The target is a methylated-DNA--protein-cysteine methyltransferase, a member of the family that repairs alkylated DNA by moving the alkyl group onto one of its own cysteines. The surface studied here sets a mixed chemical problem. Its helices bring acidic side chains close to small and oily ones, while the nearby loops add prolines, glycines and lysines. A binder has to bury greasy surface without stranding charge. The binder is a nanobody, a single antibody domain that reaches its target mainly through three loops, CDR1, CDR2 and CDR3. Residues are numbered sequentially along each chain.

All structures, contacts and binding outcomes below were computed, and none has been measured. Each variant was built from the running best, the design then in hand, and replaced it only if predicted to bind better.

Target sequence: MICFRNTRIGRIGIGVENGKVTSLYFENYDYDPKKVADSSMETPLHKNAFSQLDEYLAGNRKAFDLPLAPSGTEFMENVWAALLEIPYGKTACYQEVAVSVGSPKAVRAVGLANNRNPIPIFIPCHRVIGKNGKLVGFGGGLDLKQKLLDLERENAGFGQQKQF

Starting binder sequence: DVQLVESGGGLVQPGGSLRLSCAASGDIFRIITMGWYRQAPGKQRELVATITSLGITDYADSVKGRFTISRDNAKNTVYLQMNSLRPEDTAVYYCNARVHRERFELVDYWGQGTLVTVSS

Predicted complex (target, then binder):
């Protein structure tokens, strides 16, 4: 079941099934505050996931502590698991991820799997960039991807707080 | 279950070198991060170095330029090359591994430690 809230990055949907987070959606910035205000349909996990997302966007959280269950092919799930290795404020290129999952020649397939990540931000597909530093694909758009990378870089080294 | 076995500790003179190894074995889906922590008598355990399976490293400021972490993903083994050792490096060194038990569940494992003594 998917619940929506307005956040610092716009209207976000979070899907929860069987006590685990399964999806995160970037919806249009056309939002309905009544639907958000009627969030009485949210489970405790929805509330926790949105709380952690808000903390992250405020620069107050560097790691998520949420049960995740993304669904895809075995290869895609291996790629998504590898993305979780990329620390806050760091990046990896697609080739490095391909090597990490034991398929060093599968760079295009890694790119596809990264683009099909059902839980962006919580699974940090935004931390994967092109070899030359160029941004390639992100479900919330490349502008948001860059802003998330900037947020993380600015907060990675010190207790100094930056917000989205 | 996962077991971590450290080796390579010992007694060395100041300015000397040691190489620590830590091998992970057991029912492992995927090792995410391996690293070394140390605890001197009367002090809290502190991070020394970490390395991800992607090769991303991090070091404590006190060891930068002297210690090098590396890993062999095929052997599930992490190494710590410790050069220019100082008496302040004397501690029990612990291996740590963050492991996927299931594809998206992370668990930390710790070795029992190996003693490094730096004294003349």
């Amino acid at each position: 079941m998917i619940c929506f809230r307005n956040t610092r990055i716009g209207r976000i949907g979070i899907g929860v099934e069987n006590g685990k987070v399964t999806s995160l959606y970037f919806e249009n910035y056309d939002y309905d505050p009544k639907k958000v205000a009627d969030s009485s349909m949210e489970t405790p996990l929805h509330k926790n996931a949105f709380s952690q997302l808000d903390e992250y966007l405020a620069g107050n959280r560097k790691a998520f502590d949420l049960p995740l269950a993304p669904s895809g092919t075995e290869f895609m799930e291996n790629v998504w698991a590898a993305l979780l290795e990329i620390p806050y404020g760091k990046t990896a290129c697609y080739q490095e991820v391909a090597v990490s999952v034991g398929s060093p020649k599968a760079v295009r397939a890694v790119g596809l799997a990264n683009n099909r990540n059902p839980i962006p931000i919580f699974i940090p597909c935004h931390r994967v960039i092109g070899k030359n530093g160029k941004l390639v694909g992100f479900g919330g758009g490349l502008d948001l991807k860059q802003k998330l990378l900037d947020l993380e870089r600015e907060n990675a080294g010190f207790g100094q707080q930056k917000q989205f | 279950d996962v077991q971590l076995v450290e080796s390579g500790g010992g007694l060395v003179q100041p300015g000397g070198s040691l190489r620590l190894s830590c091998a992970a074995s057991g029912d492992i889906f995927r090792i995410i991060t391996m690293g070394w922590y140390r605890q001197a008598p009367g002090k809290q355990r502190e991070l020394v170095a970490t390395i991800t399976s992607l090769g991303i490293t991090d070091y404590a400021d006190s060891v930068k330029g002297r210690f090098t972490i590396s890993r062999d993903n095929a052997k599930n083994t992490v190494y710590l090359q410790m050069n220019s050792l100082r008496p302040e490096d004397t501690a029990v060194y612990y291996c740590n591994a963050r492991v996927h038990r299931e594809r998206f569940e992370l668990v930390d494992y710790w070795g029992q430690g190996t003693l490094v003594t730096v004294s003349s």

## Positions 53, 100, 103 and 104

The first variant carried four substitutions: S to Y at position 53 in CDR2, and H to N at position 100, R to G at position 103 and F to Y at position 104, all in CDR3. With these in place, the modelled complex was expected to be less stable than the starting one, which remained the running best. Neither complex could be positioned reliably, so there were no trustworthy contacts to compare. The contacts therefore do not explain the result, and no single substitution can be blamed.

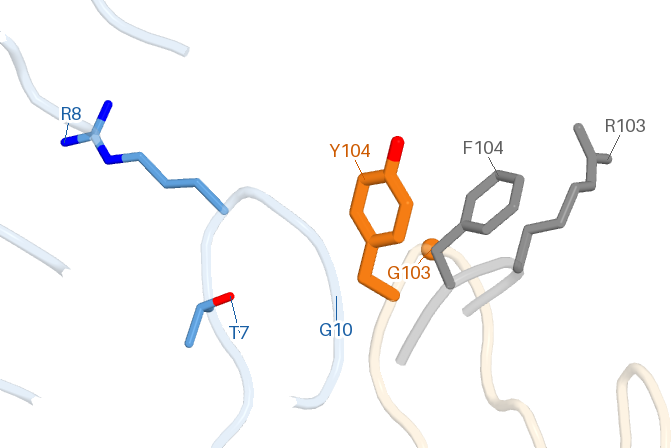
F to Y at position 104 and R to G at position 103, with old side chains in gray, new ones in orange and the target's T7, R8 and G10 in blue. In every panel, a dashed line is a polar contact in that particular model; some don't hold up in repeat predictions, and the text doesn't count them.

## Position 29

The next variant changed F to Y at position 29, in CDR1. Swapping in this tyrosine gave what was predicted to be a stronger binder, and it became the running best. The original F29 had no dependable placement. The new Y29 made a light contact with the target's N78. Tyrosine keeps the aromatic ring of phenylalanine and adds a polar hydroxyl, which probably suits a polar asparagine better, although so slight a contact explains only part of the gain.

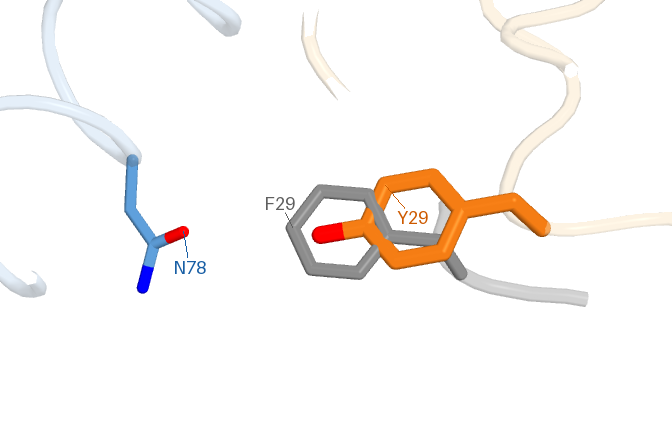
F to Y at position 29, beside the target's N78.

## Position 103: R to Y

This variant replaced R with Y at position 103, in CDR3. Set against the running best, it was predicted to be far worse, and it was dropped. In the running best, R103 lay against the target's E77 and A81, formed a salt bridge with E77 and hydrogen-bonded to N78. With Y103, no reliable placement was found. Tyrosine carries no positive charge, so it could not have kept the salt bridge to E77, which is a likely reason for the loss.

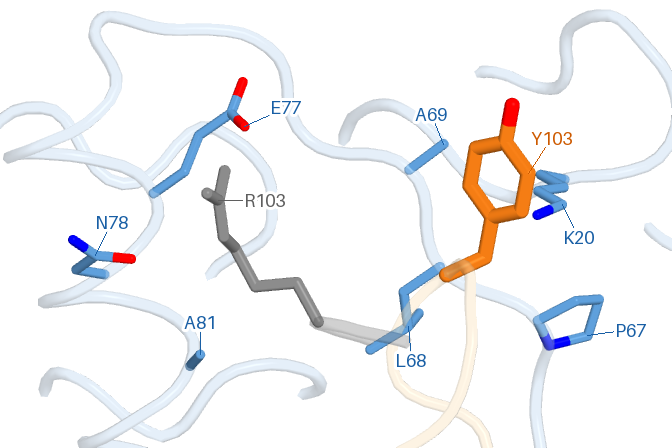
R to Y at position 103, with the target's K20, P67, L68, A69, E77, N78 and A81.

## Position 52: T to Y

Here T became Y at position 52, in CDR2. As a result, predicted affinity decreased, and the running best stayed as it was. T52 had rested against the target's P87, whereas Y52 could not be placed with any certainty. Tyrosine is much larger than threonine and may not have been accommodated by the loop as it then stood, but the contacts do not settle the matter.

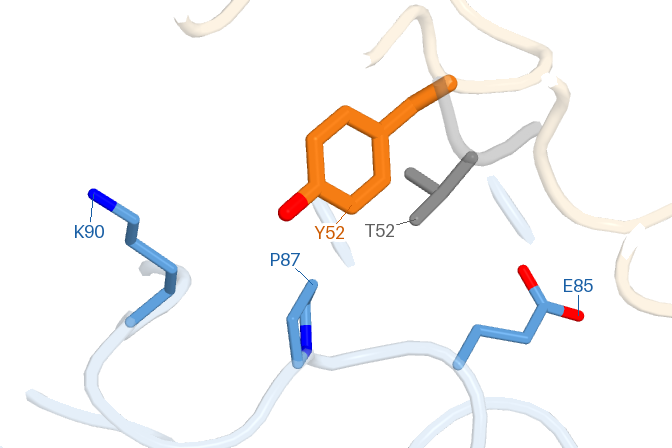
T to Y at position 52, with the target's E85, P87 and K90.

## Position 103: R to K

Position 103 was revisited, this time with R to K. With the lysine, the complex was predicted to be about as stable as before, and the variant was not carried forward. K103 kept the salt bridge with the target's E77 and still packed against it, but the contact with A81 and the hydrogen bond to N78 were gone. Both side chains are positively charged, so the charge opposite E77 was probably the feature that mattered most.

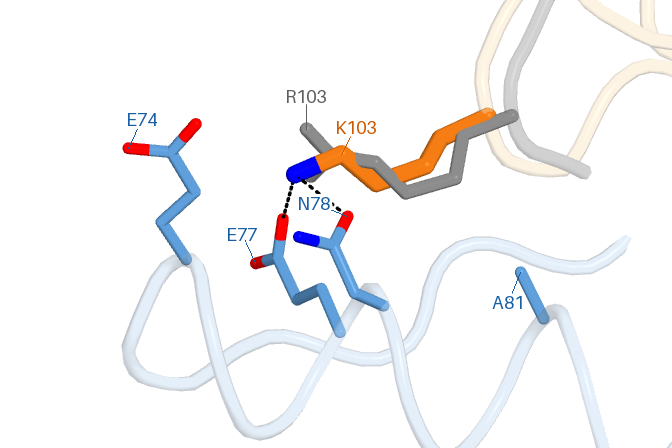
R to K at position 103, with the target's E74, E77, N78 and A81.

## Positions 32, 53, 54 and 104

Four substitutions came together here: I to F at position 32 in CDR1, S to R at position 53 and L to V at position 54 in CDR2, and F to D at position 104 in CDR3. Swapping them in left what was predicted to be a much weaker binder, and the running best was kept. Before the change, I32 packed against the target's E85, S53 hydrogen-bonded to E85, and L54 packed against S100. F104 had the widest reach, touching L68, P70, E77, W80 and A81. None of the four new side chains had a dependable placement. A charged aspartate is a poor stand-in for a phenylalanine among largely oily neighbours, which may have contributed, but the four effects cannot be separated.

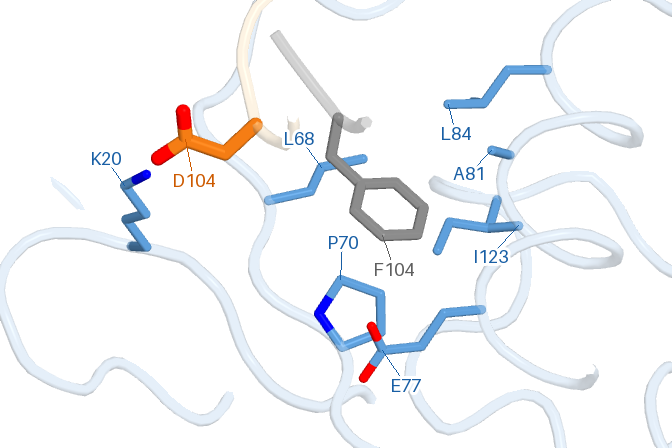
F to D at position 104, with the target's K20, L68, P70, E77, A81, L84 and I123.

## Position 103: R to P

The next variant put P in place of R at position 103. Compared with the running best, it was predicted to be worse, and it was set aside. The arginine's packing on the target's E77 and A81, its salt bridge with E77 and its hydrogen bond to N78 had no reliable replacement. Proline has no charge to offer E77, which fits the outcomes predicted for tyrosine and lysine at the same position.

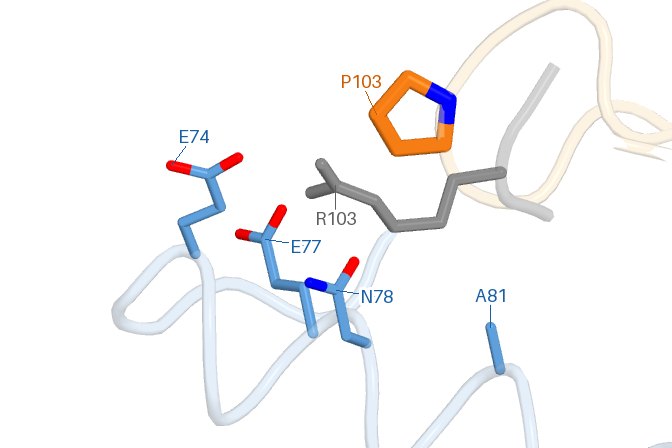
R to P at position 103, with the target's E74, E77, N78 and A81.

## Positions 52, 54, 59 and 96

This variant combined T to Y at position 52, L to F at position 54 and Y to T at position 59, all in CDR2, with N to E at position 96 in CDR3. As a result, predicted affinity increased, and the variant became the running best. Y52 packed against the target's P87, as T52 had. L54 had touched only S100, while F54 reached E85, I86, E96 and S100. T59 brushed F158, where Y59 had made no steady contact. E96, replacing an asparagine that had also been idle, formed a salt bridge with K162. Elsewhere, the binder's Y37, S53 and R103 gained packing on K162, E85 and N78 respectively. The added oily surface and the new charge pair probably helped, but the gain belongs to the set. Y52 alone had been predicted to weaken binding.

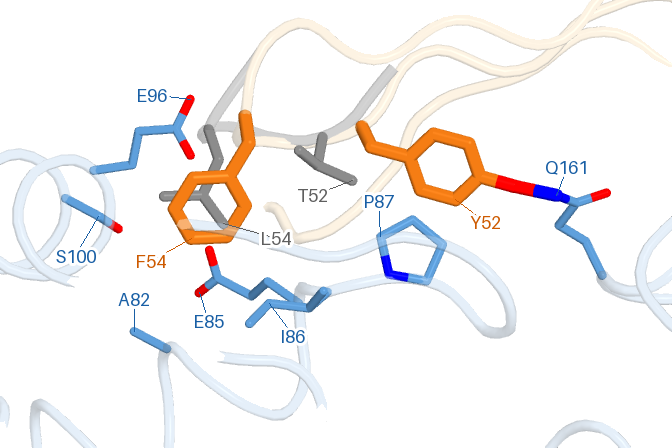
L to F at position 54 and T to Y at position 52, with the target's A82, E85, I86, P87, E96, S100 and Q161.

## Position 108

A single substitution followed, D to E at position 108 in CDR3. With it, the complex was predicted to be less stable, and the running best did not change. D108 had packed against the target's K162 and formed a salt bridge with it, while E108 made no steady contact. The charge was the same, so the longer glutamate side chain probably fitted less well. Some packing also disappeared elsewhere: the binder's R45 on F164, E96 on K162 and R103 on N78.

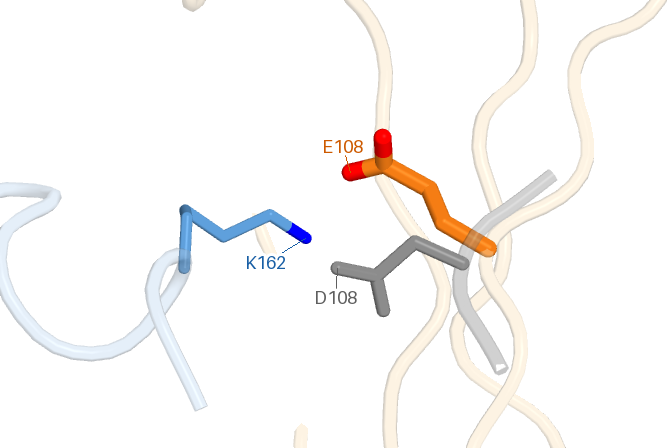
D to E at position 108, beside the target's K162.

## Positions 56, 58, 103 and 106

Four substitutions were made at once: I to V at position 56 and D to W at position 58 in CDR2, with R to I at position 103 and L to F at position 106 in CDR3. Swapping them in was predicted to give a far weaker binder, and the running best was retained. I56 had packed on the target's P87 and K90, D58 on F158, and L106 lightly on L84. R103 had held its salt bridge with E77 and its hydrogen bond to N78. None of the replacements could be placed reliably. Isoleucine cannot pair with the charge on E77, a plausible part of the loss, though the other three changes may have contributed.

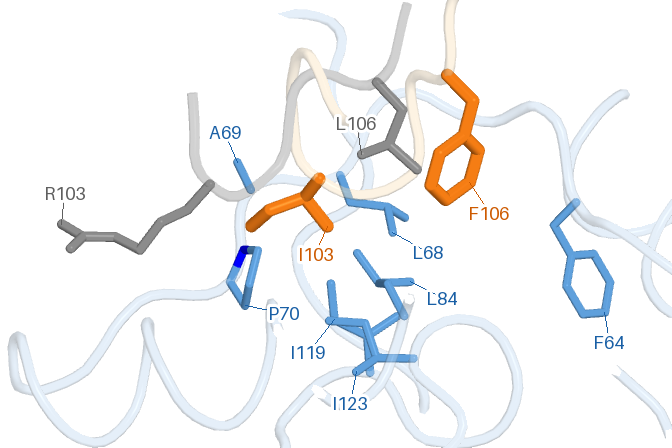
R to I at position 103 and L to F at position 106, with the target's F64, L68, A69, P70, L84, I119 and I123.

## Position 33

This variant changed T to D at position 33, in CDR1. Measured against the running best, it was predicted to be better, and it was carried forward. T33 had only grazed the target's K162, whereas D33 formed a salt bridge with it. The binder's R30 also gained packing on A82. In exchange, D108 lost its own salt bridge with K162, and H100 lost packing on A81. A negative charge next to a lysine is a natural match, and the model appears to favor supplying it from position 33.

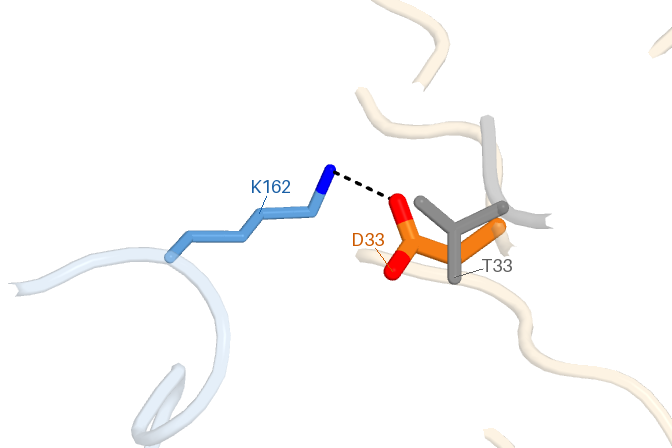
T to D at position 33, beside the target's K162.

## Position 104: F to V

F was replaced by V at position 104, in CDR3. As a result, predicted affinity dropped sharply, and the running best stood. F104 had packed against the target's L68, P70, E77, W80, A81 and L84, while V104 made no steady contact. CDR1 lost contacts too: the hydrogen bond from Y29 to N78, R30's packing on A82 and its hydrogen bond to the backbone of S100. Valine is oily but smaller and not aromatic, so it probably could not fill the same space.

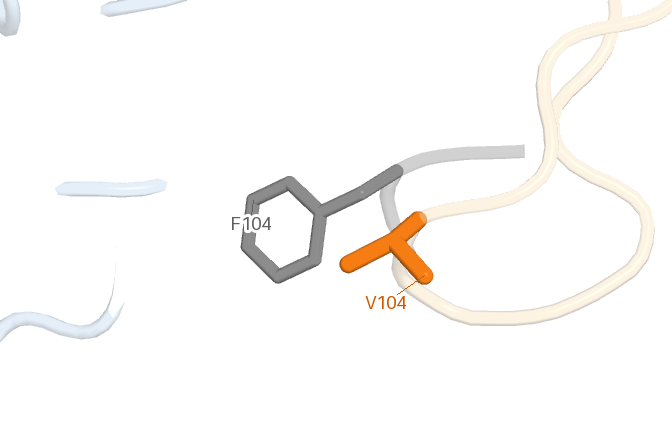
F to V at position 104, where no target residue lies close enough to be drawn.

## Position 104: F to P

The same position was then changed from F to P. With proline there, the complex was predicted to be far less stable, and the variant was rejected. The phenylalanine's broad contact with L68, P70, E77, W80, A81 and L84 of the target had no dependable successor. Like valine, proline lacks a large aromatic side chain, which probably accounts for much of the loss.

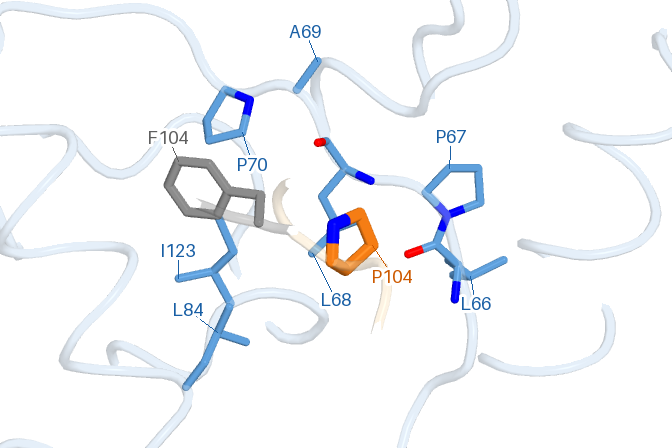
F to P at position 104, with the target's L66, P67, L68, A69, P70, L84 and I123.

## Position 52: Y to D

Next, Y became D at position 52, in CDR2. The swap was predicted to leave a much weaker binder, and the running best was kept. Y52 had packed against the target's P87 and Q161, but D52 had no reliable placement. A negatively charged side chain is a poor partner for proline, which may explain the loss.

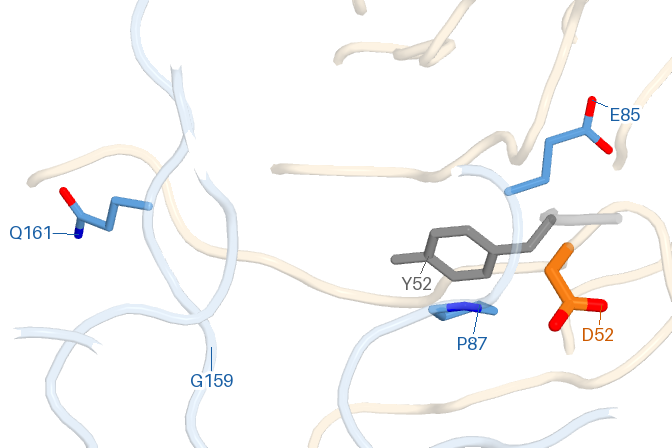
Y to D at position 52, with the target's E85, P87, G159 and Q161.

## Position 100

This variant replaced H with S at position 100, in CDR3. Against the running best, it was predicted to be better, and it took over that role. H100 had only skimmed the target's A81 and L84, and S100 made no steady contact at all. Nearby, F104 gained packing on I123 but lost it on L84, while L106 gained packing on L84. D58 lost a hydrogen bond to the backbone of G159. The smaller serine may have let its neighbours settle better, but the mixed contacts explain the gain only in part.

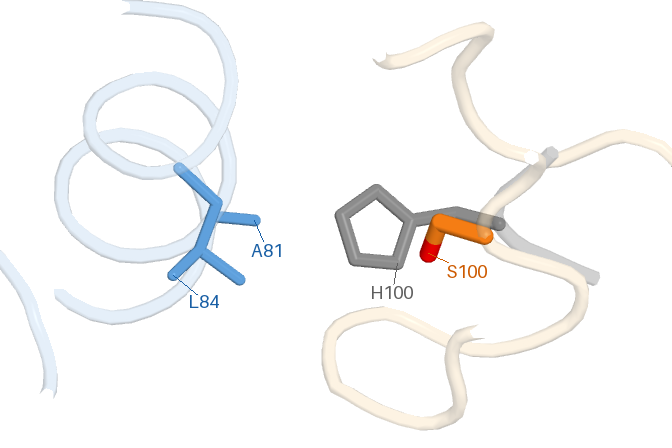
H to S at position 100, with the target's A81 and L84.

## Positions 52, 56, 96 and 98

This variant joined Y to F at position 52 and I to N at position 56, in CDR2, with E to Q at position 96 and R to I at position 98, in CDR3. As a result, predicted affinity decreased greatly, and the variant was not adopted. Y52 had packed on the target's P87, I56 on P87 and K90, and R98 had lightly met A63 and Q161. E96 had formed a salt bridge with K162. No new side chain was placed with confidence. Neutral glutamine cannot form that salt bridge, a likely contributor, but the variant does not isolate it.

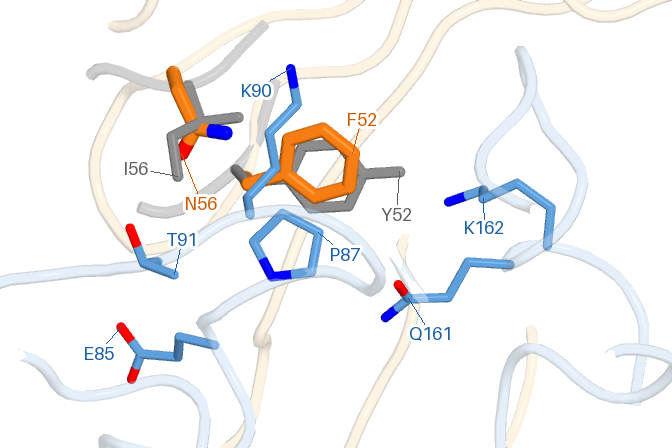
I to N at position 56 and Y to F at position 52, with the target's E85, P87, K90, T91, Q161 and K162.

## The overall best

The overall best was the variant with S at position 100. It was predicted to bind far better than the starting design, in a complex modelled with confidence. It also carried Y29, D33, Y52, F54, T59 and E96.

Final binder sequence: DVQLVESGGGLVQPGGSLRLSCAASGDIYRIIDMGWYRQAPGKQRELVATIYSFGITDTADSVKGRFTISRDNAKNTVYLQMNSLRPEDTAVYYCEARVSRERFELVDYWGQGTLVTVSS

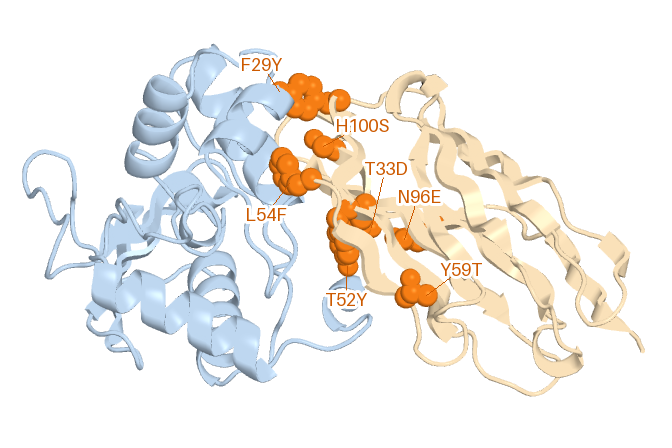
The whole final complex, with the target in pale blue, the binder in pale orange and the side chains that differ from the start as orange spheres.

## What this target wants from a binder

The predictions favored a CDR3 anchored by two neighbours. Position 103 needed a positive charge to face the target's E77: arginine and lysine were predicted to be about equal, while uncharged tyrosine and proline lost ground. Position 104 needed phenylalanine, packed among L68, P70, W80, A81 and I123. Valine and proline each failed there by a wide margin in the predictions. Tyrosine and aspartate were tried only alongside other changes, so their own effects remain uncertain.

K162 called for negative charge. D33 supplied it with a predicted gain, and E96 also paired with K162 in the final model, though it was only ever tested in company. At position 108, aspartate was preferred to glutamate before D33 was present.

CDR2 covered the oily and loop surface. F54 spread across E85, I86, A92, E96, V97 and S100, and I56 packed on P87 and K90, but neither was tested alone. Y52 packed on P87 in the final model, yet its value seemed to depend on its surroundings, and aspartate there was strongly disfavored. The small S53 hydrogen-bonded to E85. In CDR1, Y29 hydrogen-bonded to N78, and R30 formed a salt bridge with E85.

The predictions therefore favor keeping positive charge opposite E77, a large aromatic at position 104 and acids near K162. They advise against removing the charge at position 103, shrinking the side chain at position 104 or placing an acid at position 52. At position 100, where contact was slight, serine was preferred to histidine.